Mutating a nanobody against the 13 kDa ribonucleoprotein-associated protein

The target is the eukaryotic 13 kDa ribonucleoprotein-associated protein.

Target sequence: MSAQPNPKAFPLANAQLTNQILDLIQQAQHYKQLKKGANEATKTLNRGICEFIVMTADVEPIEIVLHLPLLCEDKNVPYVFLPSKTALGRACGVSRPVIAASVTTNEARELNAQIQAVKNEIEKLLI

Starting nanobody sequence: QVQLQESGGGLVQPGGSLRLSCAASGRIPRSASDSWFRQAPGKEREFVAVAYRRSGRTFYADSVQGRFTVSRDDAKNTVYLQMNSLKPEDTAVYYCAIDVLLPGYRVKEYWGQGTQVTVSS

In silico complex, binder last:
Amino acid sequence: MSAQPNPKAFPLANAQLTNQILDLIQQAQHYKQLKKGANEATKTLNRGICEFIVMTADVEPIEIVLHLPLLCEDKNVPYVFLPSKTALGRACGVSRPVIAASVTTNEARELNAQIQAVKNEIEKLLI
Amino acid sequence: QVQLQESGGGLVQPGGSLRLSCAASGRIPRSASDSWFRQAPGKEREFVAVAYRRSGRTFYADSVQGRFTVSRDDAKNTVYLQMNSLKPEDTAVYYCAIDVLLPGYRVKEYWGQGTQVTVSS
């Protein structure tokens, strides 16, 4: 009957926030606080160890990640879309595109201030 | 299983206001979002607003931010779009949609039939 558009890629990070998030993701990979992929991201949400979720606005088809905003809203976890799956892949330390990633909790506190700063910026987009 | 019916469209002058309604028949779980889209003649359908049922969080397209407000009346199973400070470029058919998170992390999408909004002097 009708077309089936979705509220795709909302909220979308601007260039400044994108760079801040990609830098944090590189560090999270180093500290083993990163899970890559939509399935792994989903698992971290269900396990309650997820600080925030990133997705990419250029994923095709977007239905692959559409459950993540709904799940994040259910779990009160911040989430945001970045413009490029290729850029996210590089930040994750892999040579392939990454369409979603999860920054996870670590009690060691090394990244806590940066993680909280990113979460605060994402929350500003959610109003 | 879910049917959506929009209403409240019409003709209004620039600067005016309208409130659209989307009445849902059938049960909608809390892991769901209510969205508004619009389609002007000759253009692709575009996002207007979304509200998430569990969190209450909302997002708006830049073109309507500050002028439109989405809300829900759970007792009436109805979602509203309050449109203020209307402009000729807001002229479109407005559609409501509901996305439901299903078991297995699938999303089911339901659409209404649309209601016409015309902003003209």

All structures and changes in binding described here are computed predictions, not experimental observations.

The first variant has valine in place of the nanobody's Leu101, in CDR3: a far worse predicted binder. Leucine lies against target residues His67, Leu70 and Leu71, whereas valine reaches only His67 and Leu70. Both side chains are hydrophobic, so the shorter, β-branched valine probably fits this helical surface less well. The starting design remains the running best.

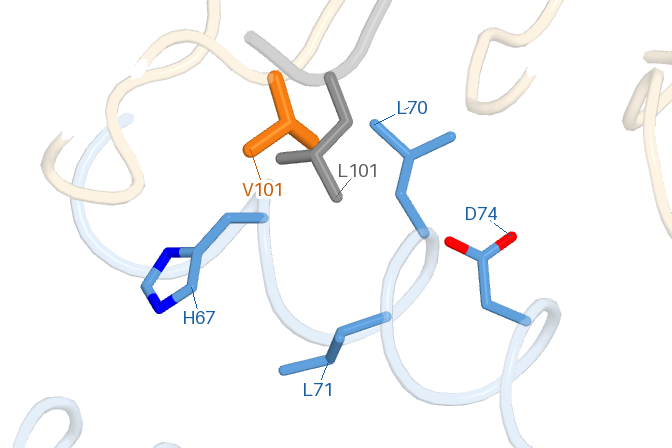
Valine (orange) in place of Leu101 (gray), with target residues His67, Leu70, Leu71 and Asp74 in blue. Dashes in these pictures mark polar contacts in a single prediction; a bond that most other predictions lack is treated as absent in the text.

Judged against the running best, a variant with lysine in place of Arg54, in CDR2, has a predicted hold that is neither firmer nor looser. Lysine still rests against the target's Asp74 but loses arginine's salt bridge to it, which suggests that this bridge adds little. Arg54 stays.

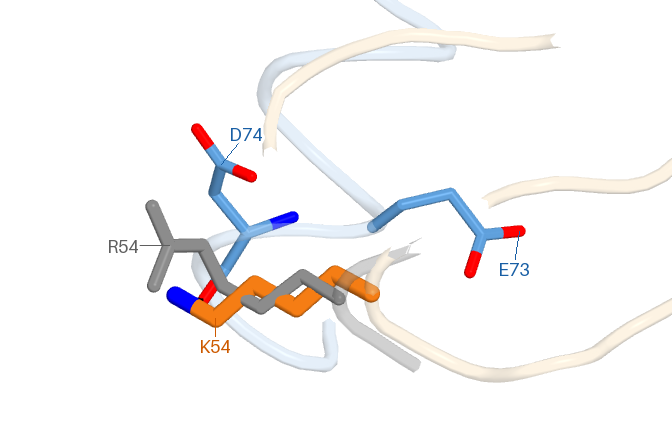
Lysine in place of Arg54, beside target residues Glu73 and Asp74.

With tyrosine in place of Asp99, in CDR3, binding is expected to strengthen. Aspartate only grazes the target's Leu70, while tyrosine lightly brushes Lys8 and Leu66 as well. Elsewhere, the nanobody's Arg57 gains a hydrogen bond to target Asn76, and the nanobody's Glu109 comes near the like charge of target Glu63. An uncharged ring may suit the neighboring leucines better than a carboxylate does, though such light contacts leave the cause uncertain. This variant becomes the running best.

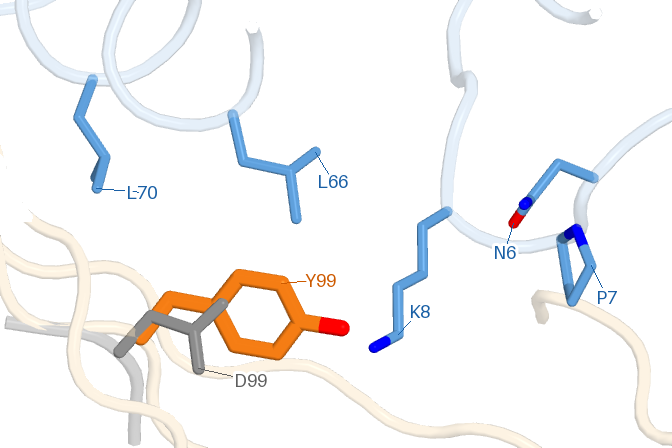
Tyrosine in place of Asp99, near target residues Lys8, Leu66 and Leu70.

Leucine in place of Arg57, in CDR2, gives a much worse binder in the prediction. Arginine lies along the target's Glu73 and Leu126, forms salt bridges with Glu73 and Glu123, and donates a hydrogen bond to Asn76. Leucine merely skims Glu73, Leu126 and Ile127. It has neither the reach nor the charge that this acidic patch appears to need, and it is not kept.

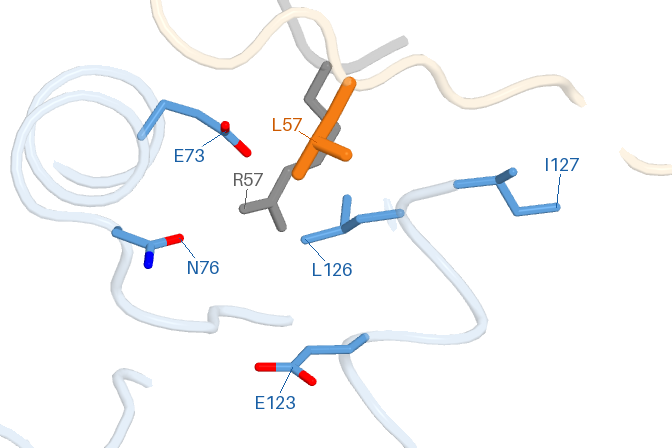
Leucine in place of Arg57, with target residues Glu73, Asn76, Glu123 and Leu126.

Compared with the running best, the modelled hold is far looser with valine in place of Tyr52, in CDR2. The tyrosine ring spans the target's Leu70 and Glu73, but valine meets only Glu73. The nanobody's Ser55 and Arg57 also lose their close fit against Glu73, so the ring may help to seat the rest of its loop. Tyr52 is retained.

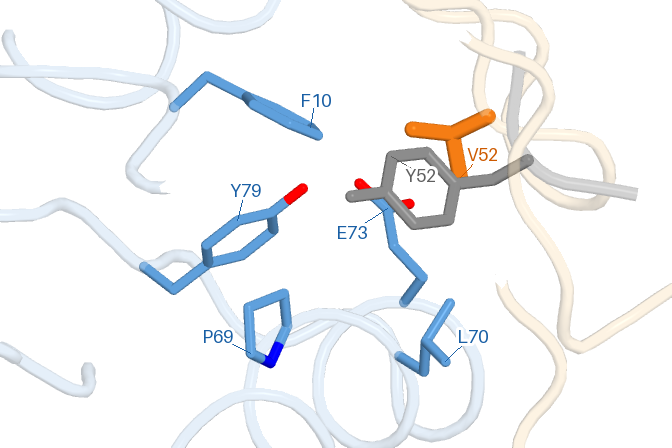
Valine in place of Tyr52, with target residues Pro69, Leu70, Glu73 and Tyr79.

When aspartate is put in place of Ser31, in CDR1, and tyrosine in place of Leu101, predicted binding weakens sharply. In the running best, serine hydrogen-bonds to the target's Asp74 and leucine covers its His67, Leu70 and Leu71. The variant cannot be placed reliably on the target, so its contacts are unknown. Repulsion from Asp74 and crowding by the larger ring are both plausible, and neither mutation is carried forward.

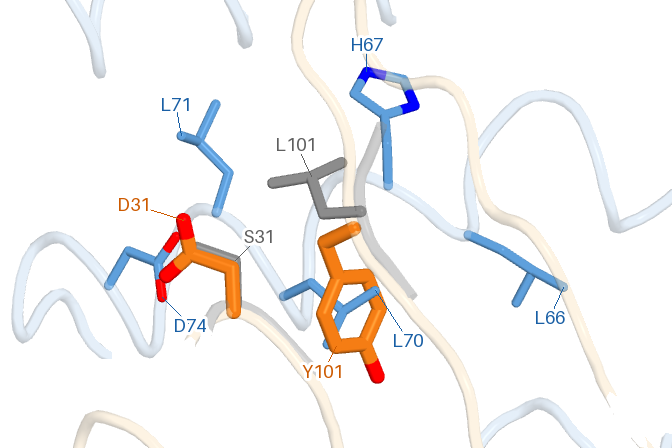
Aspartate in place of Ser31 and tyrosine in place of Leu101, laid onto the earlier pose near target residues His67, Leu70, Leu71 and Asp74.

Next is asparagine in place of Phe59, in CDR2: essentially no change in predicted binding. Phenylalanine makes nonpolar contact with the target's Phe10, Pro11 and Leu126. Asparagine instead hydrogen-bonds to the backbone of target Leu125, and the nanobody's Tyr52 gains a hydrogen bond to target Tyr79. The polar gains seem to offset the lost packing, and the running best is unchanged.

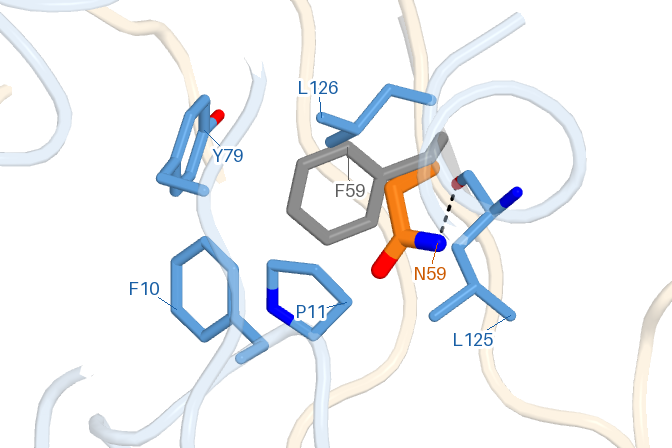
Asparagine in place of Phe59, with target residues Phe10, Pro11, Leu125 and Leu126.

Against the running best, a variant with asparagine in place of Tyr52 has a much looser computed hold. No dependable bound arrangement emerges. A small polar amide is presumably a poor substitute for a ring lying across the target's Leu70 and Glu73, in keeping with the valine result. The mutation is dropped.

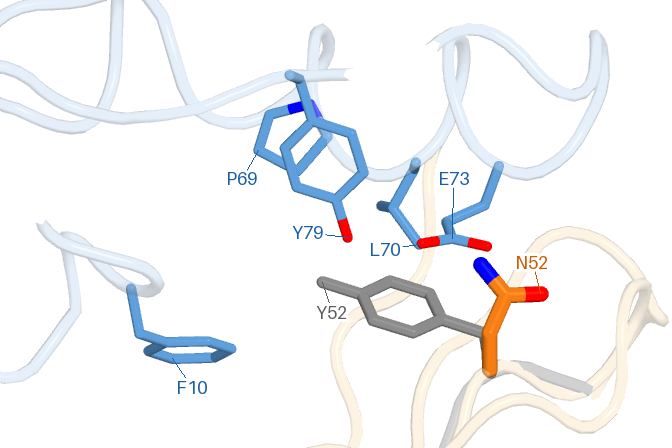
Asparagine in place of Tyr52, laid onto the earlier pose beside target residues Leu70 and Glu73.

With tyrosine in place of Glu109, in CDR3, binding is predicted to weaken greatly. Glutamate sits near the target's negatively charged Glu63, but it also forms a salt bridge with the target's Lys8. Tyrosine exchanges both for contact with target Leu66, while the nanobody's Arg57 gains a hydrogen bond to the backbone of target Leu126. The salt bridge appears to be worth more than these gains and the relief from repulsion, so Glu109 stays.

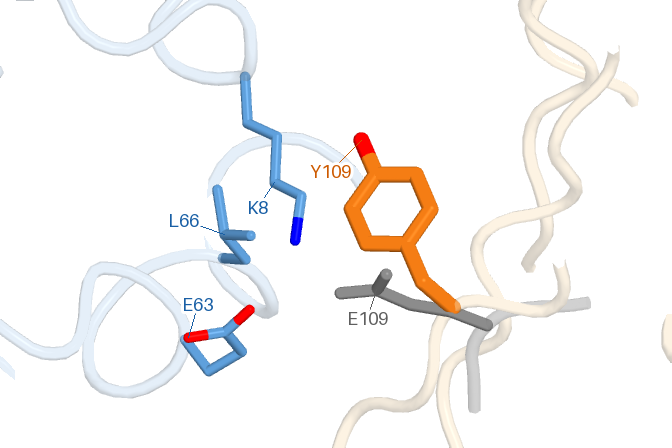
Tyrosine in place of Glu109, with target residues Lys8, Glu63 and Leu66.

Glutamate in place of Phe59, together with isoleucine in place of Tyr99, makes a far worse predicted binder. Its position on the target is too uncertain for contacts to be read. Glutamate would bring a charge to the target's nonpolar Phe10, Pro11 and Leu126, and isoleucine removes the ring near its Lys8, Leu66 and Leu70. Either could be responsible, and both are discarded.

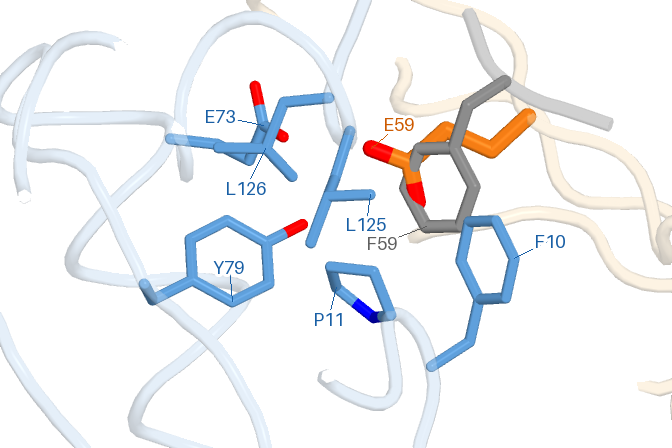
Glutamate in place of Phe59, with target residues Phe10, Pro11, Glu73 and Leu126.

Relative to the running best, the predicted hold is far looser with asparagine in place of Tyr52 and lysine in place of Arg57. The modelling yields no trustworthy complex. Lysine preserves a positive charge for the target's Glu73 and Glu123, but asparagine at position 52 is already very damaging alone, so this pair cannot show whether lysine can stand in for arginine. Neither is kept.

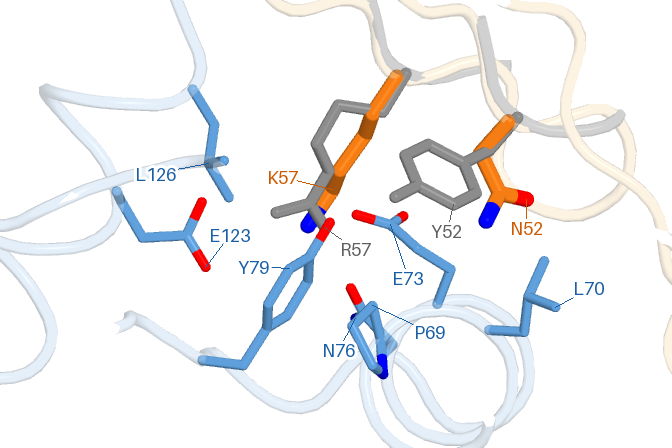
Asparagine in place of Tyr52 and lysine in place of Arg57, laid onto the earlier pose near target residues Leu70, Glu73 and Glu123.

When phenylalanine is put in place of Arg57, binding is expected to weaken severely. The variant has no well-defined placement on the target. A phenyl ring cannot reproduce the salt bridges to target Glu73 and Glu123 or the hydrogen bond to Asn76, so hydrophobic bulk again seems insufficient here. Arg57 remains.

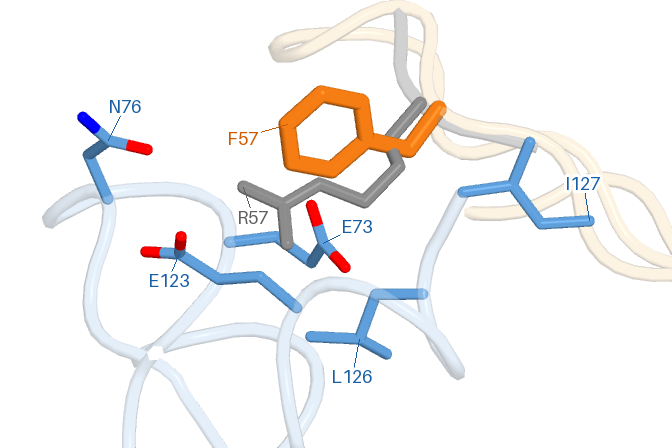
Phenylalanine in place of Arg57, with target residues Glu73, Asn76, Glu123 and Leu126.

Tryptophan in place of Ala32, in CDR1, with asparagine in place of Arg57, yields a much worse computed binder. The modelled complex is unreliable. Alanine lies just within reach of the target's Leu70, where tryptophan may not fit, and asparagine is short and uncharged where arginine bridges the target's glutamates. The effects cannot be separated, and the variant is set aside.

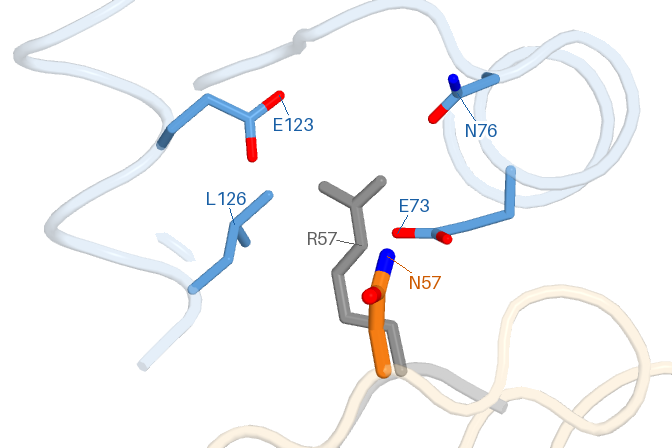
Asparagine in place of Arg57, laid onto the earlier pose near target residues Glu73, Asn76, Glu123 and Leu126.

Judged against the running best, a variant with proline in place of Arg57 and asparagine in place of Tyr105, in CDR3, has a far looser predicted hold. Tyrosine lies against the target's Thr42, Asn46, His67 and Leu71 and hydrogen-bonds to Asn46. Asparagine could hardly cover that surface, while proline removes arginine's charge and constrains the backbone. With no credible complex to inspect, the share due to each mutation is unknown. Both are dropped.

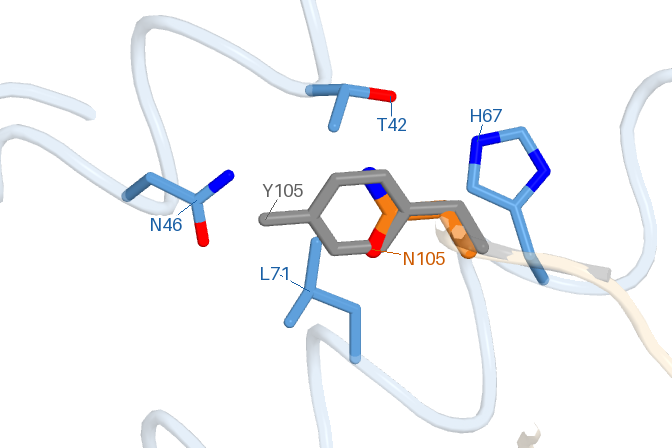
Asparagine in place of Tyr105, with target residues Thr42, Asn46, His67 and Leu71.

Proline in place of Val50 and leucine in place of Phe59, both in CDR2, bring no appreciable change in predicted binding. Proline touches the target's Phe10 as valine does, and leucine keeps contact with target Phe10 and Leu126 while giving up Pro11. The nanobody's Arg57 shifts its hydrogen bond from target Asn76 to the backbone of Leu126. The nonpolar patch stays largely covered, which may explain the even result. The running best stands.

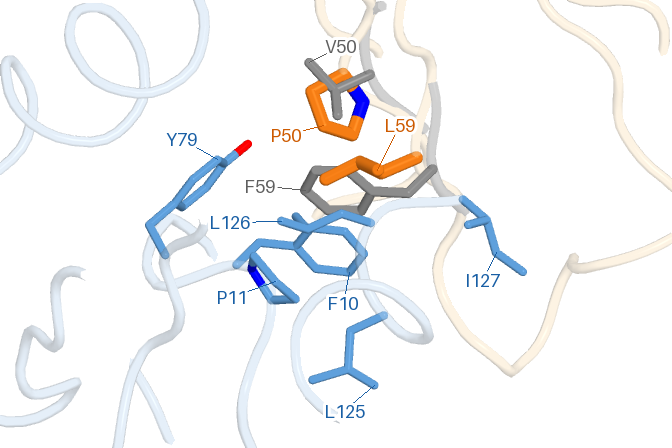
Proline in place of Val50 and leucine in place of Phe59, with target residues Phe10, Pro11 and Leu126.

Compared with the running best, the modelled hold is firmer with phenylalanine in place of Tyr52 and leucine in place of Phe59. The new ring still spans the target's Leu70 and Glu73, and leucine meets its Phe10 and Leu126. The nanobody's Arg57 again trades target Asn76 for the Leu126 backbone. Its Leu101 loses touch with target Leu71, so that contact alone probably does not explain the earlier cost of valine at position 101. The contacts do not clearly account for the gain, and neither mutation is tested alone. Both join Tyr99 in the new running best.

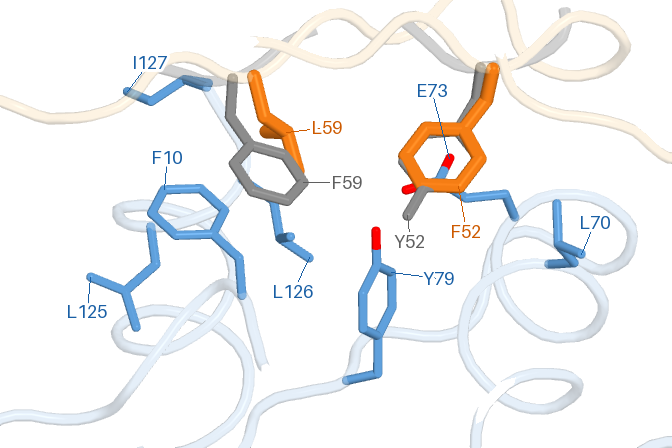
Phenylalanine in place of Tyr52 and leucine in place of Phe59, with target residues Phe10, Leu70, Glu73 and Leu126.

With arginine in place of Tyr99, binding is predicted to weaken greatly. Tyrosine lightly touches the target's Lys8 and Leu70, whereas the variant docks differently, with arginine against target Ile127. A positive charge near Lys8 may disfavor the original arrangement. Tyr99 is kept.

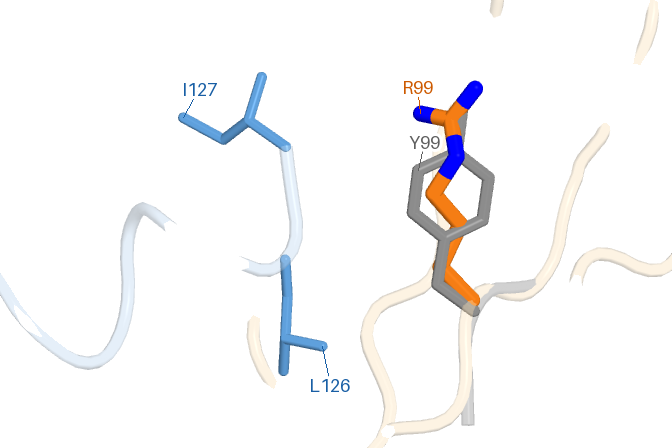
Arginine in place of Tyr99, with the old binder laid onto the new pose near target residues Leu126 and Ile127.

Isoleucine in place of Phe52 gives a far worse predicted binder. Like valine, it keeps contact with the target's Glu73 but loses Leu70. The nanobody's Tyr99 settles against target Lys8, but its Ser55 loses packing with target Glu73, its Arg57 the hydrogen bond to target Leu126, and its Val107 contact with target Leu70. A flat ring seems to support the surrounding interface in a way that a branched chain cannot. Phe52 stays.

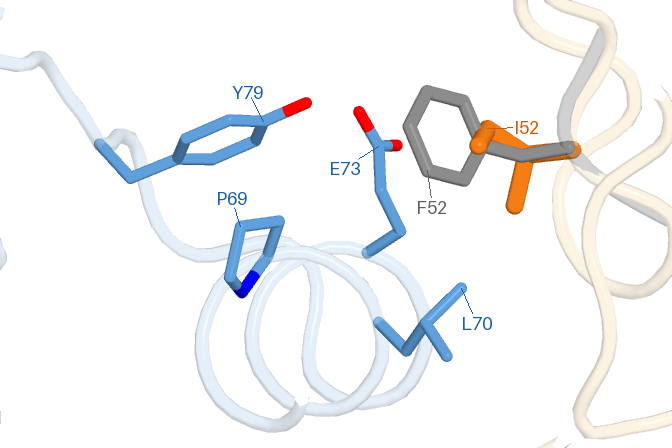
Isoleucine in place of Phe52, with target residues Pro69, Leu70, Glu73 and Tyr79.

The best design overall carries phenylalanine in place of Tyr52, leucine in place of Phe59 and tyrosine in place of Asp99. It is predicted to bind far better than the starting nanobody, and its interface is modelled with confidence.

Final sequence: QVQLQESGGGLVQPGGSLRLSCAASGRIPRSASDSWFRQAPGKEREFVAVAFRRSGRTLYADSVQGRFTVSRDDAKNTVYLQMNSLKPEDTAVYYCAIYVLLPGYRVKEYWGQGTQVTVSS

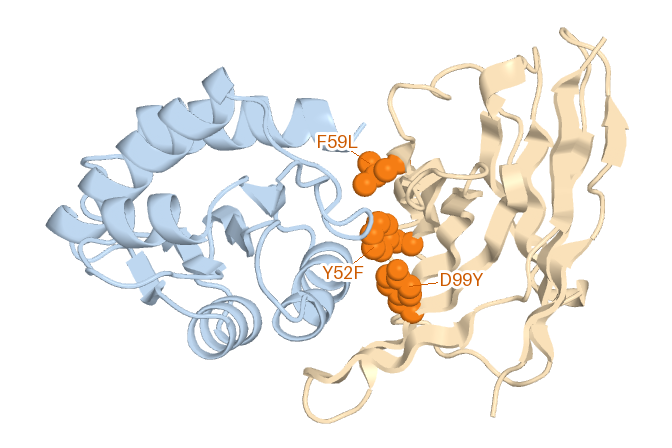
The final complex, with the target pale blue, the nanobody pale orange and its mutated side chains Phe52, Leu59 and Tyr99 as orange spheres.

The predictions favor a binder that covers the target's helical surface around His67 and Leu70 and pairs with the charges nearby. In CDR2, they favor an aromatic ring at position 52, across target Leu70 and Glu73, and arginine at position 57, bridging target Glu73 and Glu123. In CDR3, they favor leucine at 101 against the helix, glutamate at 109 opposite target Lys8, and tyrosine over aspartate or arginine at 99. The nanobody's Tyr105 and Val107 also line the interface, though neither is mutated alone.

Other nanobody positions appear more tolerant: 54 accepts lysine, and 59 accepts asparagine or, in the combinations tried, leucine. The changes to avoid, according to the predictions, are small or β-branched side chains at 52, hydrophobic replacements at 57, arginine at 99, shortening to valine at 101 and loss of the negative charge at 109.